# A minibinder against a Uma2 family endonuclease

The starting design is a 63-residue minibinder that lays its second and fourth helices against a short helix of the target, a Uma2 family endonuclease from a Saprospiraceae bacterium. Every structure and binding outcome here is computed, with nothing measured.

Target sequence: MNHTEKKTFSELEYLVMEIVSSEKHEYYQGEIFSMAEATVEHNKIVSNTLIGLGSKLSNQDCVPFTSDLRINIQANSLYTYPDITVVCGGVEKLPNTFDTIINPTLIIEVLSASTKDYDRGTKFMLYRDIPSLKEYLVIDSTGKVHLEKFYKKEDGLWILNEYKSTEDTVPIESLSIELAMADVYRGVYG

Starting design: MEELERIVRNSPNLRLMMRLAMEEEGIEDPEEFFRRMEESGARTEEDLFRLLREYIREVFARR

Predicted complex (target, then binder):
């Protein structure tokens, strides 16, 4: 008798669907979302950024991971695959799942045309529920040189900085390194 | 039966798949689940993954 047009899924249903699916999905409070395909520009920015991070973290206890690593935010139920996740001080995993982590130090998302409002607004709101998260970077791949960095101070306040030139250097406070915008955008737009 | 139970115990993915399959079939007793798997020919970890993937894909196709 009572018919609902909205389909919701439990966390168990999502986790099992991800085991048997050939594609990755995000999950938030009963809703399952398809992930957009990444452009060449998006992939180049991810690659350049991973190389920049990897070259500067070789002697530290921080490890960058690619978008195949799922994270979960227990406080709000989000399951997602950030473009880049950096974990310092050893990986902590969600119990009873295969390699889902819960303690990112830094998350980097590369914006596409379909995700830019979500990555700036709603996702950052959800990411703030991660106790270990110290920084969040949002890098534009849609035609302009633009990086937004959100850094969490010890008092819990978040500070926004913007970088709009390939001549800019981005301090990554949580990792005590710097990332050159010229490296991030090398070969991306032309 | 004991071998299949050990295999599932050591695999988070198989445990999740088993939980969903039991809910869908209305199975409350884990021993009944393992009996059904053995009757279907499951003997190895690969057998469990194959049978459960096929079953679960059909469940999601129906939804």
């Amino acid at each position: 008798m009572n018919h609902t047009e909205k389909k919701t899924f439990s966390e168990l249903e999502y986790l099992v669907m991800e085991i048997v699916s050939s594609e990755k999905h995000e999950y938030y409070q009963g809703e399952i979302f398809s992930m957009a395909e990444a452009t060449v520009e998006h992939n180049k920015i991810v690659s350049n950024t991973l190389i920049g991070l990897g070259s500067k973290l070789s002697n530290q206890d921080c490890v960058p991971f690619t978008s195949d690593l799922r994270i979960n935010i227990q406080a709000n139920s989000l399951y997602t695959y950030p473009d880049i996740t950096v974990v310092c001080g050893g990986v902590e995993k969600l119990p009873n799942t295969f390699d889902t982590i819960i303690n990112p130090t830094l998350i980097i998302e590369v914006l596409s045309a379909s995700t830019k409002d979500y990555d700036r607004g709603t996702k950052f709101m959800l990411y703030r529920d991660i106790p270990s998260l110290k920084e969040y970077l949002v890098i534009d791949s849609t035609g302009k040189v633009h990086l937004e960095k959100f850094y969490k101070k010890e008092d819990g306040l978040w500070i926004l900085n913007e970088y709009k030139s390939t001549e800019d250097t981005v301090p990554i406070e949580s990792l005590s390194i710097e990332l050159a915008m010229a490296d991030v955008y090398r070969g991306v737009y032309g | 039966m004991e071998e299949l139970e050990r295999i599932v115990r050591n695999s988070p993915n198989l445990r999740l798949m088993m939980r969903l399959a039991m809910e869908e079939e209305g199975i409350e007793d884990p021993e009944e689940f393992f009996r059904r798997m053995e009757e279907s020919g499951a003997r190895t970890e690969e057998d469990l993954f194959r049978l459960l993937r096929e079953y679960i894909r059909e469940v999601f196709a129906r939804r």

From binder helix 2, Leu16, Met17 and Leu20 cover the target's Leu12, Leu15, Val16 and Ile19. From helix 4, Arg53, Ile56 and Arg57 gather around target Val20, while Phe60 lies against target Glu13, Val16 and Met17. The binder's terminal Arg63 forms a salt bridge with target Glu13.

## The two contact helices

Round 1 introduces Met17Gln, Leu20Val, Glu23Asp and Phe60Trp, giving a much poorer predicted binder than the start. It cannot be placed reliably on the target. Three nonpolar contact residues become more polar, shorter or bulkier at once, so any could be responsible. The starting design stays.

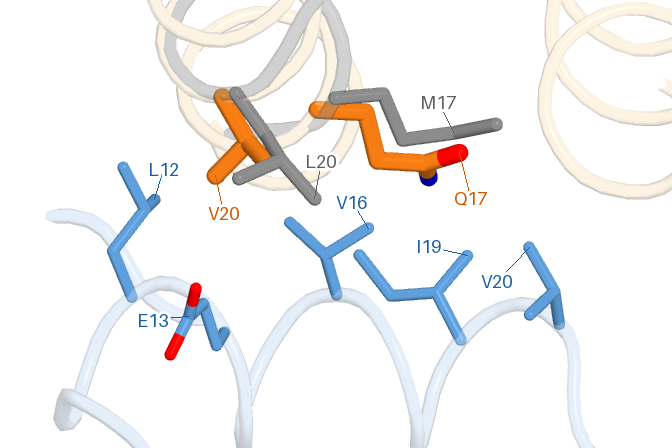
Leu20Val and Met17Gln are overlaid on the earlier pose, with old side chains gray, new ones orange, and target Leu12, Val16 and Ile19 among the residues in blue. Dashes in these pictures mark polar contacts in a single prediction; the discussion ignores those that don't recur across predictions.

In round 2, Glu23Gln and Ile56Ala make a better predicted binder. Ala56 only grazes target Val16 and Val20, where isoleucine rested firmly, but binder Met17 now reaches target Val16 and binder Phe60 reaches target Val20. The smaller side chain may let its neighbors settle closer. Position 23 loses a negative charge and keeps its faint contact with target Leu12. Both substitutions carry forward.

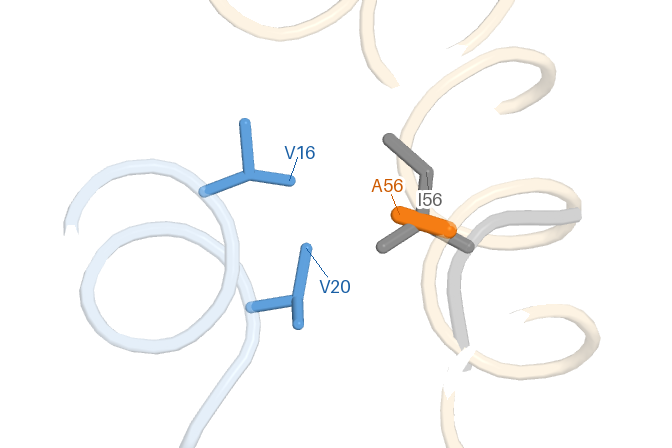
Ile56Ala is shown beside target Val16 and Val20.

Round 3 adds Asn13Asp, Glu24Asp, Tyr55Met and Phe60Leu, and the result is a better predicted binder. Shortening binder Glu24 withdraws its charge from target Glu13, plausibly easing repulsion. Leu60 gives up target Val20 but retains the other contacts of phenylalanine. Binder Asp13 stays against target Ile19, and position 55 remains off the interface. Binder Arg63 gains a hydrogen bond to the backbone of target Thr8 and a contact with target Phe9. No substitution can be credited alone, and all four enter the best design so far.

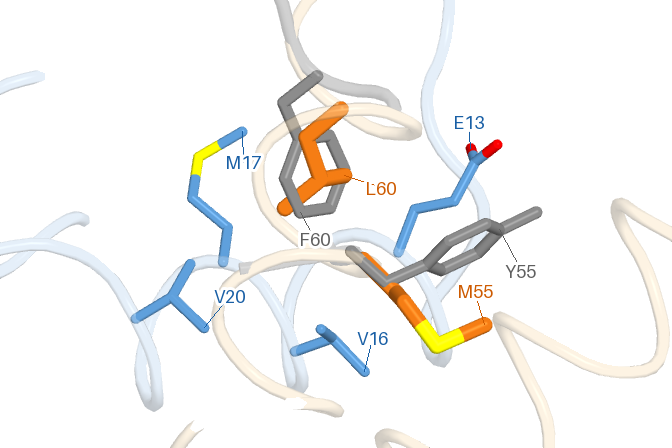
Phe60Leu and Tyr55Met are shown with target Glu13, Val16, Met17 and Val20.

With Asp13Asn and Ala21Gly, round 4 yields a much poorer predicted binder, and both are dropped. No dependable binding mode emerges. Asn13 sat against target Ile19 in earlier designs, so suspicion falls on Gly21. The alanine it replaces has no stable target contact, but glycine's flexibility could weaken helix 2.

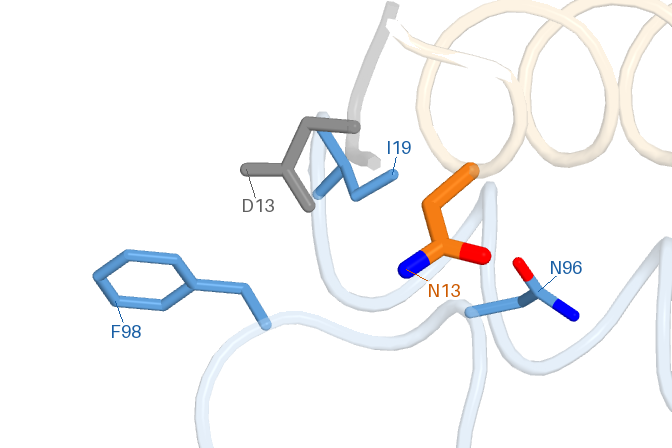
Asp13Asn is overlaid on the earlier pose near target Ile19, Asn96 and Phe98.

## Around target Glu13 and Val20

Round 5 pairs Arg57Ala with Arg63Met and produces a poorer predicted binder. Ala57 loses all contact with target Val20, including a backbone hydrogen bond. Met63 lies against target Lys7, Phe9 and Glu13, but cannot reproduce arginine's salt bridge or its hydrogen bond to target Thr8. Nonpolar contact seems an inadequate replacement for these polar links, and both arginines stay.

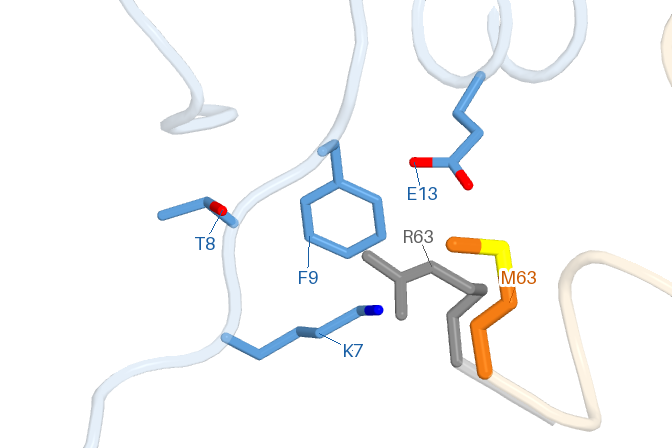
Arg63Met is shown among target Lys7, Thr8, Phe9 and Glu13.

Gln23Arg and Ala56Arg, in round 6, give a far poorer predicted binder. Both arginines form salt bridges with target Glu13, replacing marginal contacts. However, binder Arg57 no longer rests against target Val20, binder Leu60 leaves target Glu13, and binder Arg15 loses the hydrogen bond to target Asn96 that it makes in the best design so far. Accommodating the long side chains may shift the whole interface. Neither is kept.

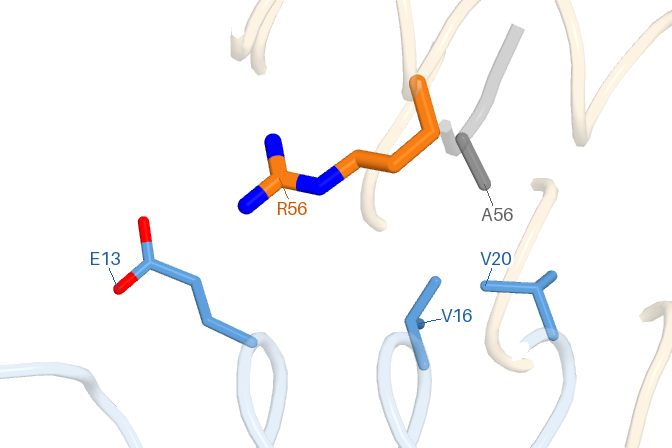
Ala56Arg is shown with target Glu13, Val16 and Val20.

## The nonpolar face of the target helix

Round 7 combines Leu16Val, Leu20Gln, Arg53Gln and Arg57Gln into a much poorer predicted binder, which is set aside. Its position on the target is uncertain. The original leucines cover target Leu12, Leu15, Val16 and Ile19, while the arginines hydrogen bond to the backbone of target Ile19 and Val20. Both helices probably lose their hold together.

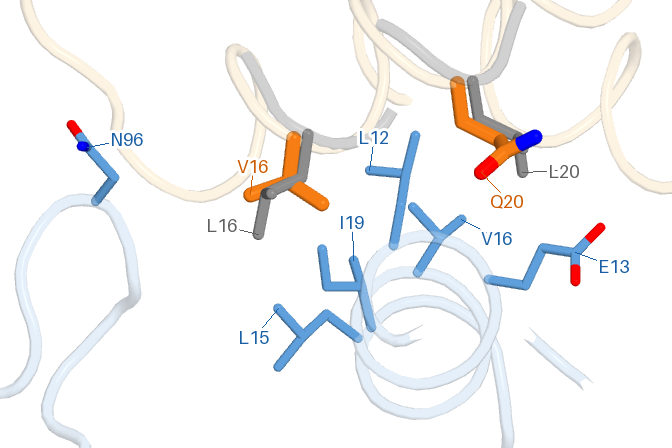
Leu16Val and Leu20Gln are overlaid on the earlier pose near target Leu12, Leu15, Val16 and Ile19.

Round 8 tests Leu16Ala and Arg53Pro. The variant is a far poorer predicted binder, has no reliable placement and is discarded. Alanine is probably too short to span target Leu12, Leu15 and Ile19 as leucine does. Proline removes the side chain that bonds to target Ile19 and may also distort helix 4.

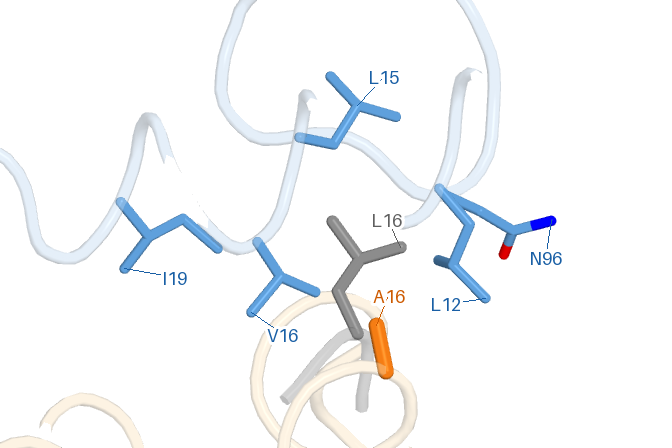
Leu16Ala is shown with target Leu12, Leu15, Val16 and Ile19.

In round 9, Arg53Val and Ala56Tyr make a much poorer predicted binder, and neither is retained. Tyr56 meets target Val16, Met17 and Val20, covering more than alanine does, while Val53 loses the hydrogen bond to target Ile19 and only brushes target Val20. Binder Arg15, Arg57 and Leu60 suffer the same losses as in round 6, suggesting that bulk at position 56 changes how the binder sits.

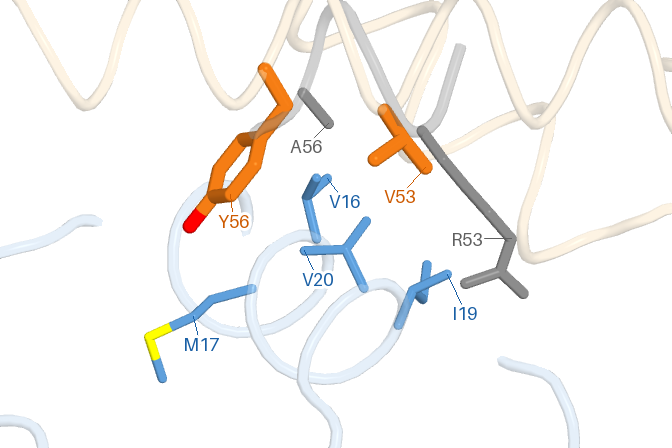
Ala56Tyr and Arg53Val are shown beside target Val16, Met17, Ile19 and Val20.

## Helix 2 and the target's Asn96 loop

Round 10 brings Pro12Tyr, Asp13Leu, Arg19His and Arg53Ser, for a far poorer predicted binder. The replaced residues touch target Thr97, Ile19, Leu12 and Val20, respectively. With no trustworthy complex for the variant, the contacts cannot identify a cause. All four substitutions are dropped.

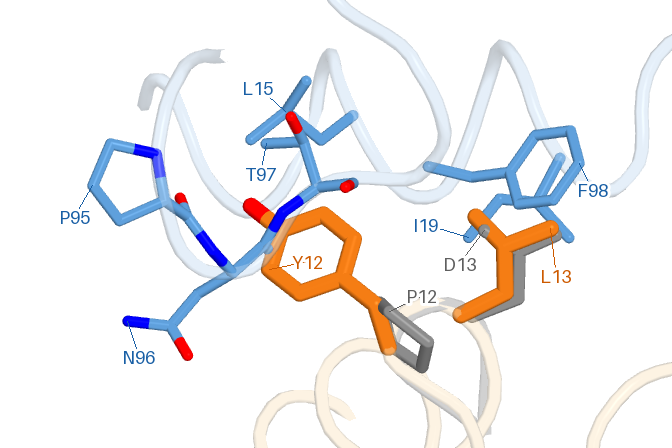
Pro12Tyr and Asp13Leu are overlaid on the earlier pose near target Ile19, Asn96, Thr97 and Phe98.

Round 11 joins Pro12Tyr and Arg53Ser with Arg19Leu and Arg57Glu. This is a poorer predicted binder than the best design so far, and it is not kept. Binder Tyr12 touches target Asn96 as well as Thr97, and binder Leu19 preserves the contact with target Leu12. Yet the hydrogen bonds from binder positions 15, 53 and 57 disappear, which may explain the decline. Because this variant still docks, Asp13Leu or Arg19His likely contributes to the larger drop in round 10.

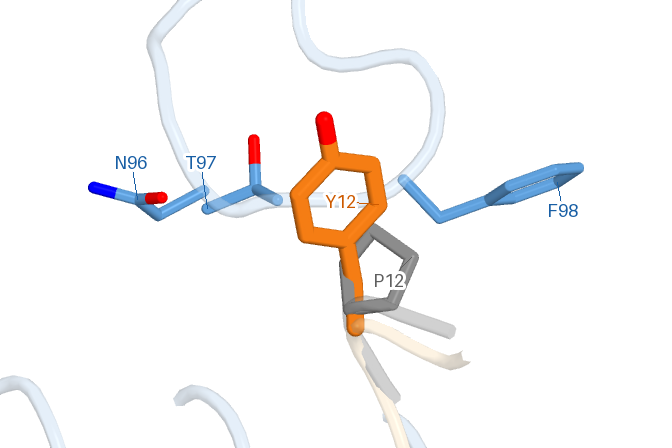
Pro12Tyr is shown beside target Asn96, Thr97 and Phe98.

## The center of the interface and the binder's tail

Leu16Ile, Arg57Lys, Leu60Phe and Arg63Asn leave round 12 with a much poorer predicted binder. Binder Ile16 trades target Leu12 for target Thr97, hinting that side-chain branching matters here. Phe60 keeps leucine's partners, but Lys57 and Asn63 lose steady contact with the target. In this combination, a positive charge alone does not preserve the role of Arg57. None carries forward.

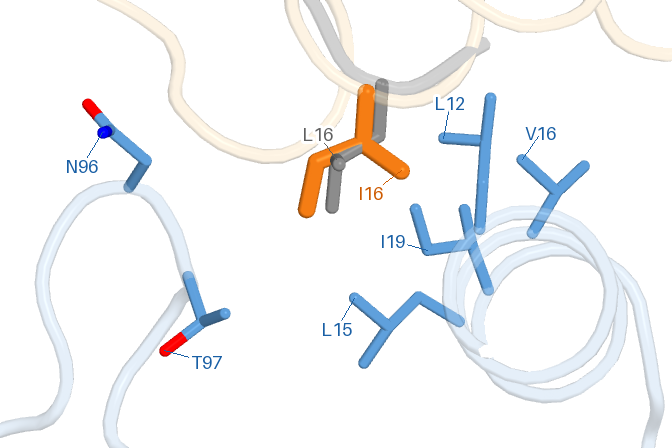
Leu16Ile is shown with target Leu12, Leu15, Ile19 and Thr97.

Round 13 tries Leu16Phe and Arg19Ala, giving a far poorer predicted binder with no well-defined complex. The rigid ring may fit badly where leucine nestles among target Leu12, Leu15 and Ile19, while alanine removes a long side chain that also covers target Leu12. Both are discarded.

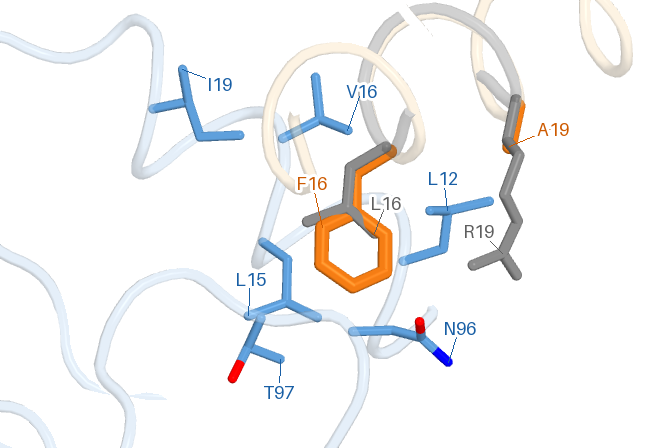
Leu16Phe and Arg19Ala are shown with target Leu12, Leu15, Val16 and Ile19.

In round 14, Arg53Gln and Arg63Glu produce a poorer predicted binder. Gln53 still touches target Val20 but no longer bonds to the backbone of target Ile19. Glu63 abandons target Thr8, Phe9 and Glu13 for target Lys7, consistent with its reversed charge. A new backbone hydrogen bond between binder Arg62 and target Lys7 apparently does not compensate, and the pair is dropped.

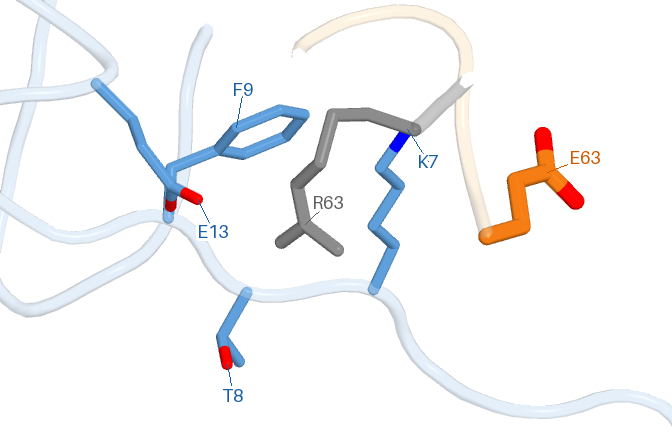
Arg63Glu is shown among target Lys7, Thr8, Phe9 and Glu13.

Round 15 makes Ala56Lys and Leu60Val, resulting in a much poorer predicted binder that is not retained. Its docking is unresolved. Lysine would put a long, charged side chain beside target Val16 and Val20, and valine may fall short of the target surface at Val16 and Met17 that Leu60 covers.

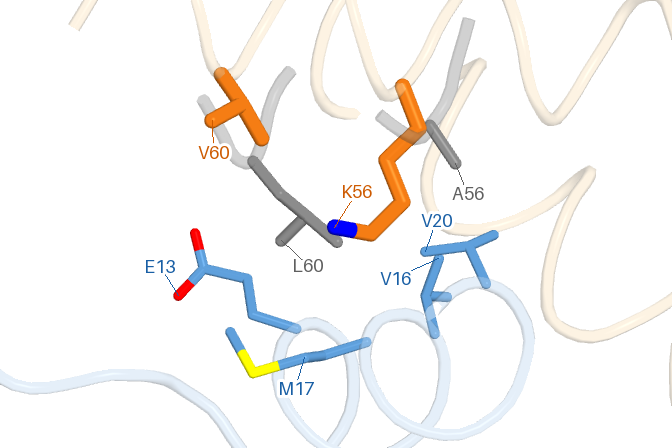
Leu60Val and Ala56Lys are overlaid on the earlier pose near target Glu13, Val16, Met17 and Val20.

Asp13Pro and Leu16Lys, in round 16, give a far poorer predicted binder, again without a reliable placement. Lysine would bury a charge among target Leu12, Leu15 and Ile19, and a second proline beside binder Pro12 could reshape the stretch facing target Ile19. Neither is kept.

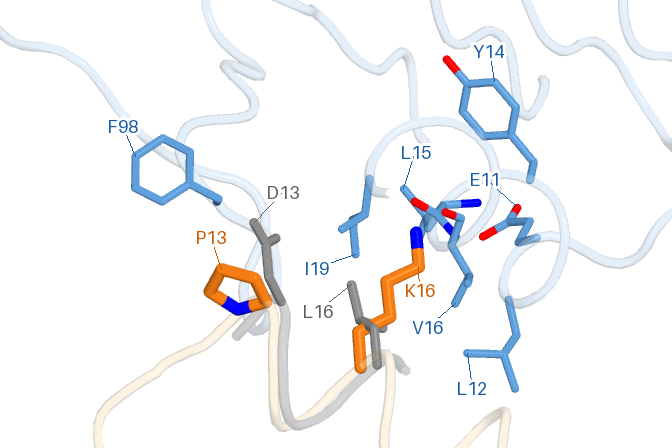
Leu16Lys and Asp13Pro are overlaid on the earlier pose near target Leu12, Leu15, Ile19 and Phe98.

## The whole interface

The best design overall comes from round 3 and carries Asn13Asp, Glu23Gln, Glu24Asp, Tyr55Met, Ile56Ala and Phe60Leu. It is a far better predicted binder than the start, with a confidently modelled interface.

Final design: MEELERIVRNSPDLRLMMRLAMQDEGIEDPEEFFRRMEESGARTEEDLFRLLREMAREVLARR

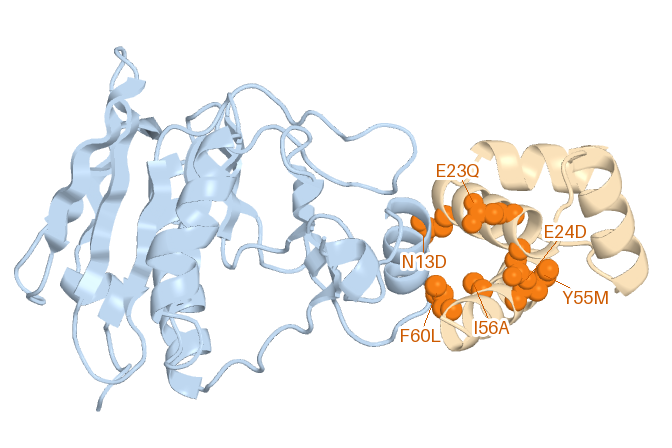
The final complex is shown with the target pale blue, the binder pale orange and side chains that differ from the start as orange spheres.

The predictions favor medium-sized nonpolar side chains over the target's Leu12, Leu15, Val16, Met17 and Ile19, supplied by binder Leu16, Met17, Leu20 and Leu60. Beside them, a small alanine at binder position 56 appears to allow a close fit. At the edges they favor arginines: binder Arg53 and Arg57 bond to the backbone of target Ile19 and Val20, Arg15 reaches target Asn96, and Arg63 engages target Thr8 and Glu13.

They disfavor replacing binder Leu16, enlarging position 56 even for a new salt bridge, removing the hydrogen-bonding arginines, placing acidic side chains near target Glu13, and adding glycine or proline within the contact helices. Since every round changes several residues, these preferences are inferences from combined substitutions.